How do you grip a protein surface that mixes oily rings with charged side chains? The target, a transposase from Megasphaera (possibly just one domain of it), offers a largely helical site where phenylalanines and leucines sit among arginines and asparagines. A binder has to cover the greasy parts while giving the polar ones acceptable company.

Target sequence: MYLTQSNVIRGLSKQEYTMLREMCQYSNNLYNVAVYTIRQHYFDTRQFLRYEENYPICKENENYGLLQAGVAQQILKMADRSFRSFFGILQKVKAGDYQSKDVLHPEIAFLR

The starting binder is a 77-residue minibinder with three helices: GLSEAEKKAIERILERILEREIKELRAYKASEEGAGLSDDLVENIIKNMKQLKEDAKEMLEDDPEFGRAFIKVMSKQ

Co-folded model of the target and the binder:
Amino acid sequence: MYLTQSNVIRGLSKQEYTMLREMCQYSNNLYNVAVYTIRQHYFDTRQFLRYEENYPICKENENYGLLQAGVAQQILKMADRSFRSFFGILQKVKAGDYQSKDVLHPEIAFLR
Amino acid sequence: GLSEAEKKAIERILERILEREIKELRAYKASEEGAGLSDDLVENIIKNMKQLKEDAKEMLEDDPEFGRAFIKVMSKQ
């Protein structure tokens, strides 16, 4: 037995193991897609794609449809947080309109 | 462009942000709300945050006025 995530009795079917692996892969893929769309939009326009704007784009991605909707939305919010943590202040500084409290402490927690 | 001291300041600031975000992600994973996240996803998020840090660093170093403005704003924190 070599399952690293649990103390469960060895005996997961190949089908169960395959499904868990695929769900991890879909989650990783969706996160990467979400960060990619935010990143490309920012580099193209210097504008932030916020969660509300990124959601309808990412909802059409095949990985979104392979996950439960709540899980997929959680992943998109994490991507939003990841990007804003590094690029939120950059946007404010570039525009010449910044205050530290508005950017350095992002208000979005991972999955509020 | 930027002096070596300025480049180091940018790197330190971005590393501080990365360290904070990794800590908060791991705390979230340990919470009830985040318990459903796989370890693989958490590590992928960290990998992506490291790449985002490098992207931000590159942008700041490629535009010295921008990099200096960033340092000025973050140094007032």
């Amino acid at each position: 037995m070599y399952l690293t995530q649990s103390n469960v009795i060895r005996g997961l079917s190949k089908q169960e193991y395959t499904m868990l692996r695929e769900m991890c892969q879909y989650s990783n893929n969706l996160y990467n897609v979400a960060v990619y769309t935010i990143r490309q939009h920012y580099f193209d326009t210097r504008q932030f794609l916020r969660y509300e704007e990124n959601y309808p784009i990412c909802k059409e991605n095949e990985n979104y449809g392979l996950l439960q909707a709540g899980v997929a939305q959680q992943i998109l919010k994490m991507a939003d947080r990841s990007f804003r943590s590094f690029f939120g202040i950059l946007q404010k500084v570039k525009a010449g309109d910044y205050q530290s409290k508005d950017v350095l402490h992002p208000e979005i927690a991972f999955l509020r | 462009g930027l002096s070596e001291a300025e480049k180091k300041a940018i790197e330190r600031i971005l590393e501080r942000i990365l360290e904070r975000e990794i800590k908060e992600l791991r705390a979230y994973k340990a919470s009830e709300e985040g318990a459903g996240l796989s370890d693989d996803l958490v590590e992928n998020i960290i990998k992506n945050m490291k790449q985002l840090k490098e992207d931000a660093k590159e942008m700041l170093e490629d535009d010295p006025e921008f990099g200096r403005a960033f340092i000025k704003v973050m140094s007032k924190q």

Every structure and every verdict on binding here comes from computation, not experiment. In each round, a script makes replacements in the parent, the best design so far. Residues belong to the binder unless marked as the target's.

Problem: What does E21R+E24D+A56E+L60F do? In helix 1, E21 and E24 form salt bridges with target R81, and E21 hydrogen-bonds to target S85. In helix 2, A56 and L60 touch target F87 and L90, respectively.

Solution: Predicted binding is far weaker, and no reliable pose emerges. Likely liabilities are an arginine facing an arginine and an acid against a phenyl ring, though neither is tested alone.

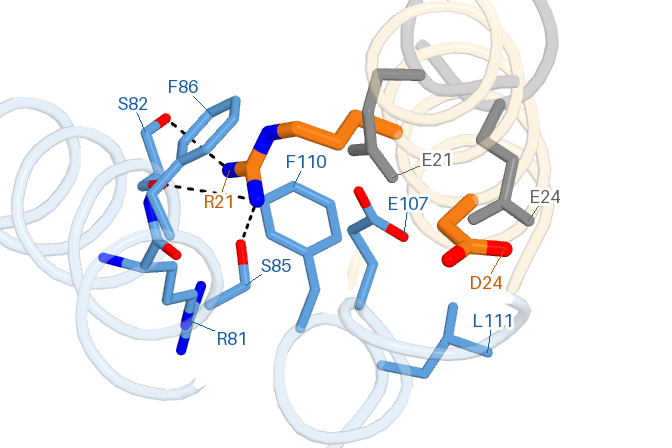
E21R and E24D near target R81 and S85, with old side chains gray, new ones orange and target residues blue. In every panel, a dashed line is a polar contact in that particular model; the discussion ignores those that don't recur across predictions.

Problem: How does L14V+D40I+N48D+F66S fare? L14 grazes target F86, D40 grazes target C24 and N28, and N48 rests on target Y31. F66, in helix 3, lies against target L90, V93 and K94.

Solution: It ranks lower. V14 and I40 stay marginal, and D48 hydrogen-bonds to target Y31, but S66 barely reaches target K94. Losing the ring's hydrophobic cover plausibly outweighs the new bond.

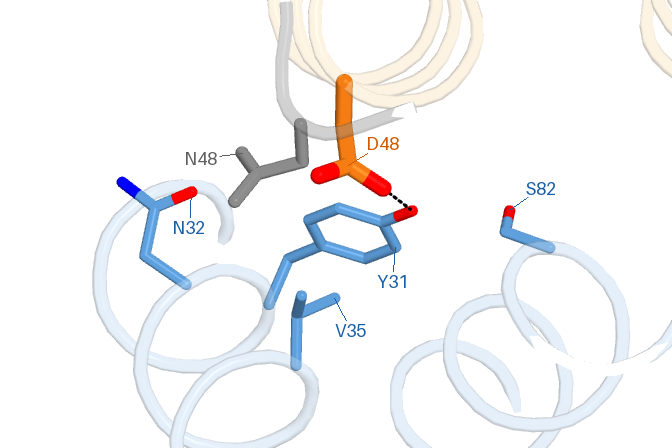
N48D beside target Y31, N32 and V35.

Problem: What about Y28E alone? This helix 1 tyrosine hydrogen-bonds to target Q74 and leans on target F110 and L111.

Solution: The modelled interaction gets stronger, and this variant becomes the parent. E28 trades those contacts for a salt bridge with target R81, suggesting that an acid suits this positively charged neighbourhood better than a ring.

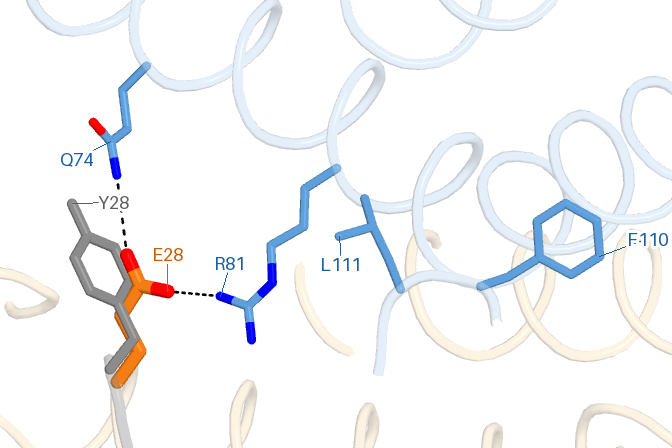
Y28E among target Q74, R81, F110 and L111.

Problem: Does Q77M matter? The binder's last residue has no stable target contact in the parent.

Solution: The replacement is predicted to be harmless, but is not adopted. Methionine finds no partner either. The bridge from E24 to target R81 disappears at no evident cost.

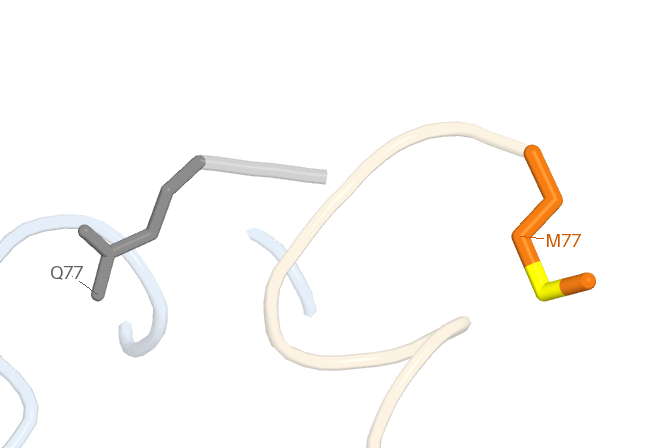
Q77M, with the old binder laid onto the new pose and no target residue near enough to draw.

Problem: What happens with M49W, where the helix 2 methionine touches target F86?

Solution: Predicted binding is weaker. W49 contacts target S82 and F86, and L14 now settles on that phenylalanine too, so the contacts do not explain the loss. A rigid, bulky ring may simply fit poorly here.

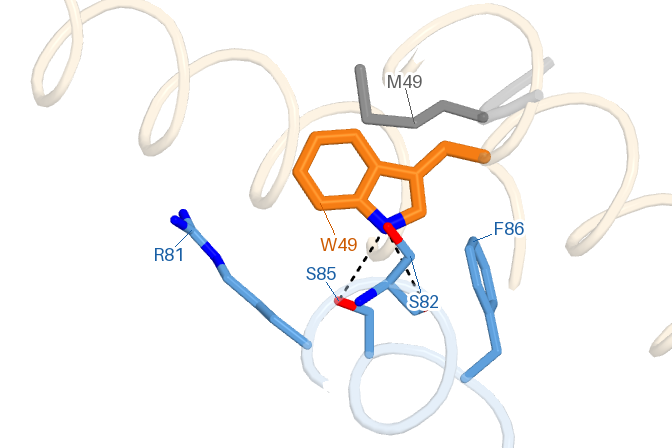
M49W next to target S82, S85 and F86.

Problem: Where does S38L+D40E+F70I+V73A land? Loop residue S38 touches target C24, and D40 skims target N28. In helix 3, F70 meets target L90 and V73 meets target V93.

Solution: Far lower in the ranking, with a shifted pose. E40 forms a salt bridge with target R21, and I70 touches target L90 and V93, but L38 has no lasting contact and A73 hardly reaches the target. Shrinking two hydrophobic side chains may unsettle helix 3.

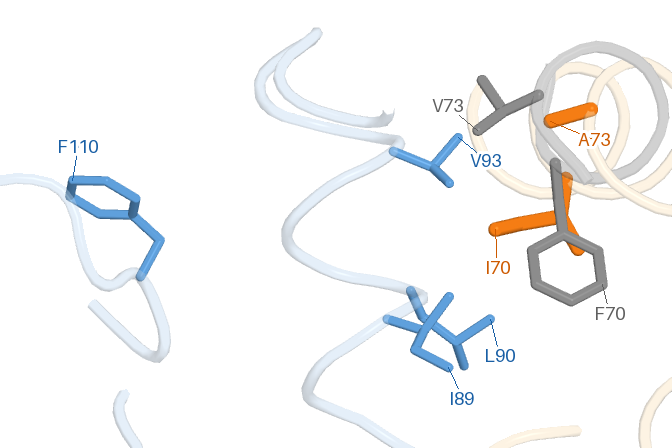
V73A and F70I near target I89, L90 and V93.

Problem: What comes of L18W+L52K+L60P+E65L? L18 touches target F86, L52 nestles among target S82, F83, F86 and F87, and L60 meets target L90. E65 has no steady partner.

Solution: The modelled interaction gets much weaker, leaving no trustworthy pose. Lysine puts a charge into an aromatic cluster, and proline tends to break helices. Either could be enough.

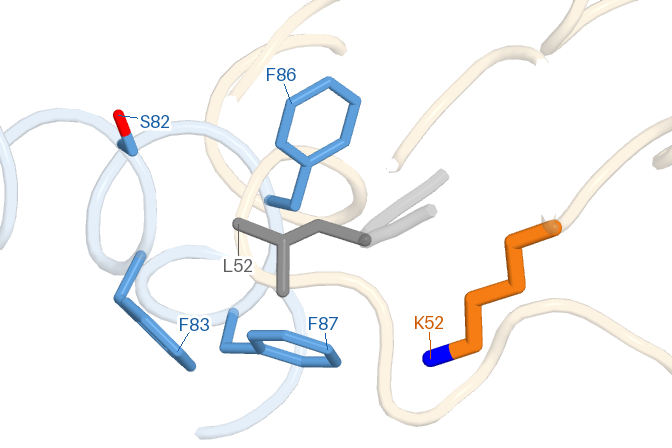
L52K amid target S82, F83, F86 and F87, with the variant laid onto the earlier design's pose.

Problem: How about E21H+N48H+K53F+E58K? E21 pairs with target R81 and S85, N48 hydrogen-bonds to target Y31, K53 lies on target F86, and E58 makes no regular contact.

Solution: The set is predicted to be harmful. H48 moves its hydrogen bond to target N32, F53 stays on target F86, and K58 remains free. H21 keeps target S85 but forfeits the salt bridge, and E24 loses its own, so target R81 may be short of countercharge.

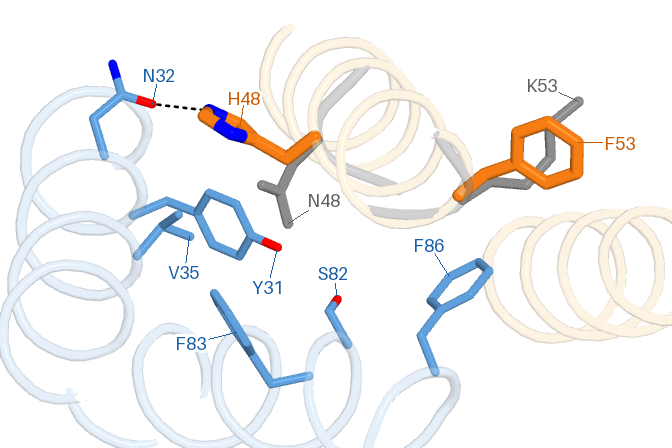
N48H and K53F with target Y31, N32, V35 and F86.

Problem: What follows from L18P+E24Y+M59L+L60V? L18 sits on target F86, E24 pairs with target R81, M59 touches target F87, and L60 touches target L90.

Solution: Predicted binding is much weaker, and the pose moves. P18, L59 and V60 still meet their hydrophobic partners, but Y24 finds none, and the bridges from E21 to target R81 and D63 to target K94 vanish. Proline may distort helix 1.

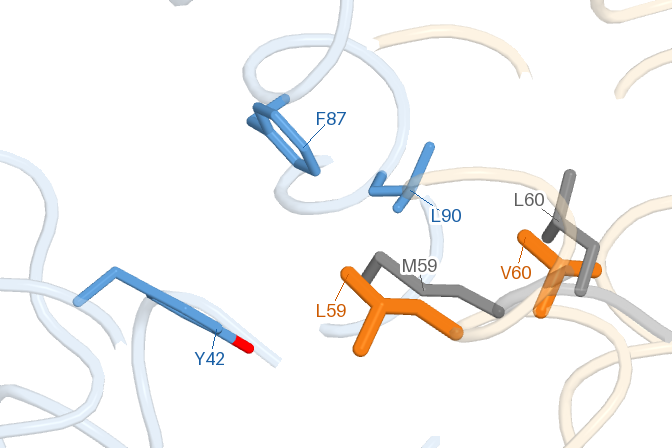
M59L and L60V beside target Y42, F87 and L90.

Problem: What is the effect of L37M, at a loop leucine resting on target M78?

Solution: The design ranks lower. M37 keeps that partner, but S38 leaves target C24, and L41 and N48 lose interactions with target Y31, while other contacts form. Branched leucine perhaps seats the loop better than flexible methionine.

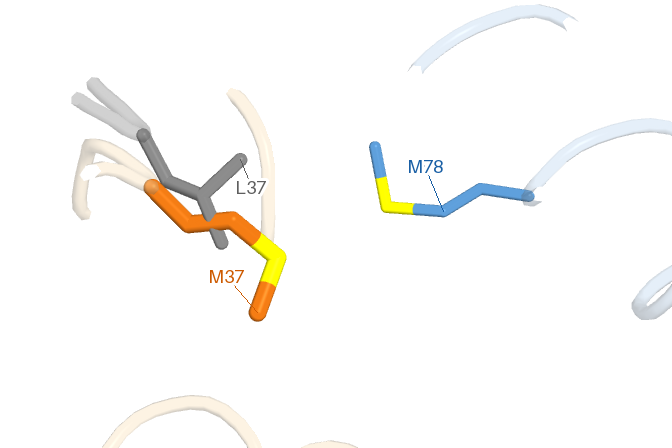
L37M against target M78.

Problem: And M49L, at the methionine that touches target F86?

Solution: Predicted binding is essentially unchanged, so the parent stays. L49 rests on target S82 instead. This spot seems to accept a medium-sized aliphatic side chain more readily than tryptophan.

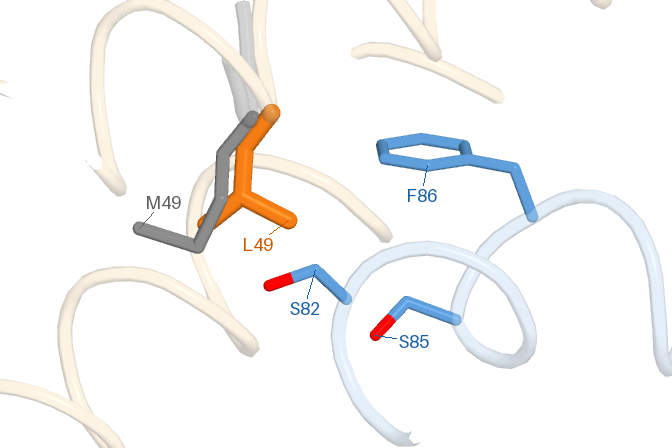
M49L near target S82, S85 and F86.

Problem: What does M49L+L52V+D55E+A69K bring? M49 touches target F86, and L52 contacts target S82, F83, F86 and F87. D55 only brushes target F87, as A69 does target V93.

Solution: The combination is predicted to be helpful, and all four replacements pass into the new parent. L49 meets target S82, and V52 retains the phenylalanines. E55 forms a salt bridge with target R39, while K69 lies on target V93 and hydrogen-bonds to the backbone of target V93 and K94. E28 loses its bridge but touches target L111.

Longer reach at 55 and 69 is a plausible explanation. M49L was neutral alone, but the other three cannot be separated.

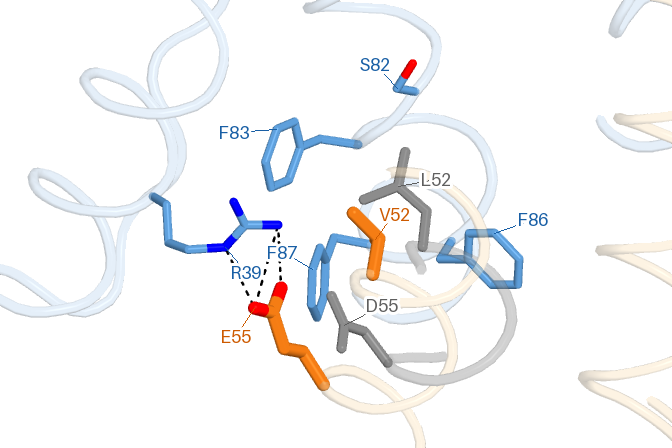
L52V and D55E with target R39, F83, F86 and F87.

Problem: Does D40E make a difference, given that the aspartate just skims target N28?

Solution: The ranking holds level, and the parent is retained. E40 only grazes target C24 and N28, apparently too peripheral for its extra length to count.

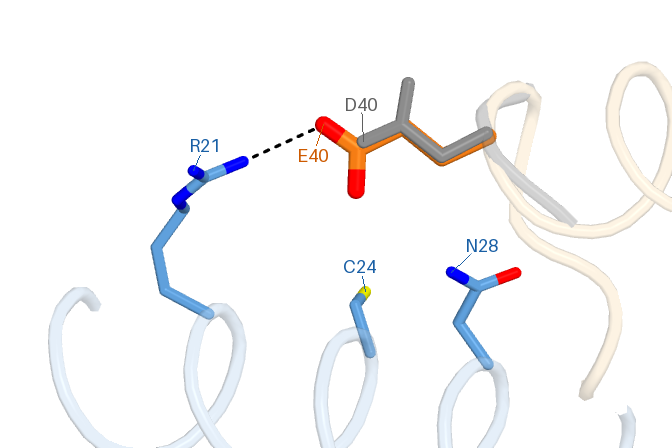
D40E near target R21, C24 and N28.

Problem: How does E21S+D40S+L60R+F66Y turn out? E21 engages target R81 and S85, D40 skims target N28, L60 covers target L90, and F66 spans target L90, V93 and K94.

Solution: It ranks far lower, with no dependable pose. Removing a salt bridge while placing a charge on a hydrophobic patch probably does the damage, though the blame cannot be divided.

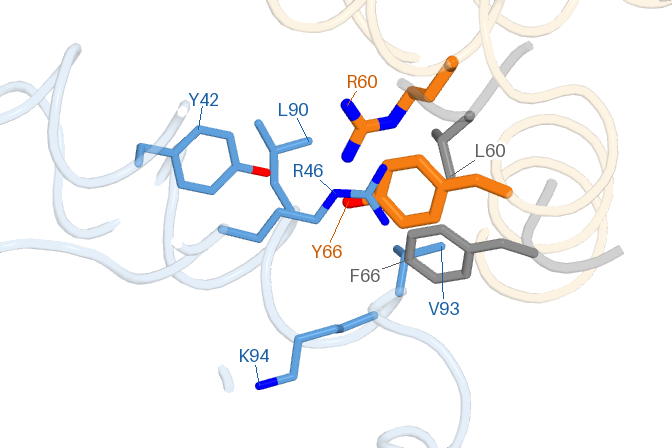
F66Y and L60R around target L90, V93 and K94.

Problem: What about L14Y+R20Y+L37Q+A56T? L14 touches target F86, R20 brushes target I89, L37 rests on target M78, and A56 fits against target F87 and L90.

Solution: The modelled interaction gets far weaker. Y14 keeps target F86, Y20 merely skims target H105 and E107, and Q37 nearly loses target M78. T56 adds target F86, but M59 leaves target Y42. Polar groups at 37 and 56 may suit their greasy partners poorly.

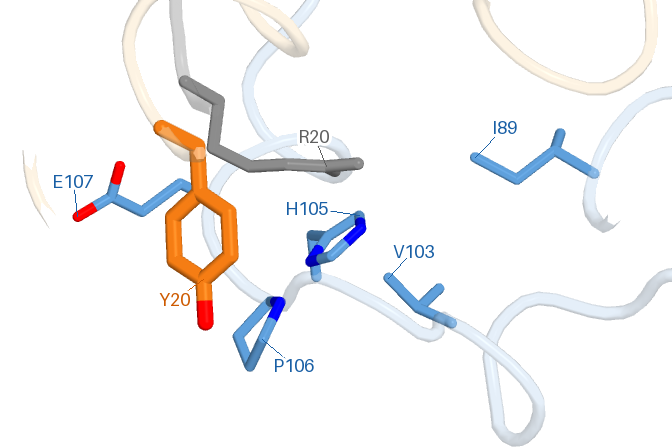
R20Y near target I89, H105 and E107.

Problem: What does E58Q do, at a helix 2 position without a steady target contact?

Solution: It is predicted to be harmless and is not carried forward. Q58 also stays clear of the target, presumably making its charge unimportant. The bridge from E28 to target R81 returns with no evident benefit.

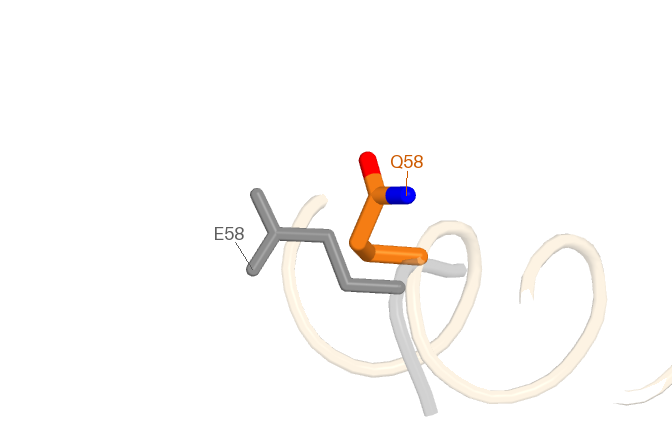
E58Q, with no target residue close enough to show.

Problem: How does S38V compare, where the loop serine touches target C24?

Solution: Predicted binding stays about the same, as does the parent. V38 keeps the contact, suggesting that a small side chain fits here with or without a hydroxyl.

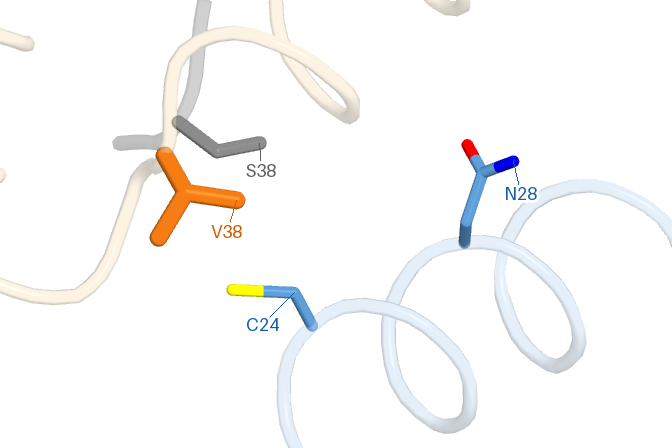
S38V beside target C24 and N28.

Problem: What results from E28V+S38L+L49Y+Q77R? E28 touches target L111, S38 target C24 and L49 target S82, while Q77 brushes target S100.

Solution: The variant ranks lower and its pose shifts. V28 and R77 have no stable partners, L38 barely meets target C24, and Y49 stays on target S82. L37 moves from target M78 to target Y17 and L20. Added bulk at 38 or 49 may displace the binder.

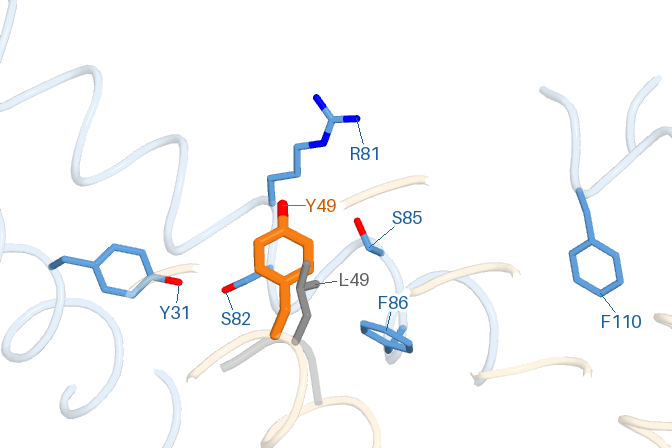
L49Y near target S82, S85 and F86.

The best design is the round 12 parent, carrying Y28E+M49L+L52V+D55E+A69K. It ranks far higher than the start, and its predicted interface is confident.

Final sequence: GLSEAEKKAIERILERILEREIKELRAEKASEEGAGLSDDLVENIIKNLKQVKEEAKEMLEDDPEFGRKFIKVMSKQ

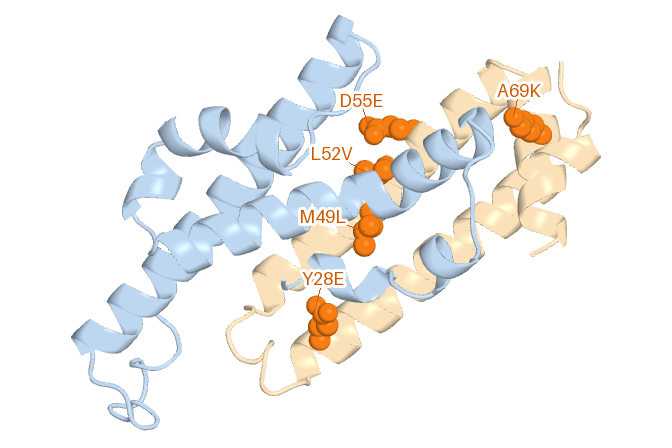
The final complex, with the target pale blue, the binder pale orange and side chains that differ from the start as orange spheres.

So what does this target want? The predictions favor a hydrophobic core over target F83, F86, F87, I89, L90 and V93. L14, I17 and L18 supply it from helix 1, V52, A56, M59 and L60 from helix 2, and F66, F70, V73 and M74 from helix 3. L37, L41 and I45 cover the patch at target Y31 and M78.

Around that core, they favor matched polar groups: glutamates at 21 and 28 near target R81, glutamate at 55 for target R39, lysine at 69 reaching the target backbone, and asparagines at 44 and 48 for hydrogen bonds. Positions 40, 58 and 77 tolerate the single replacements tried.

The models argue against tryptophan at 49 and methionine at 37. With less certainty, since these came in combinations, they also disfavor charges in the core, prolines in helices, leucine at 38, shrinking the hydrophobic side chains of helix 3, and giving up the acid at 21.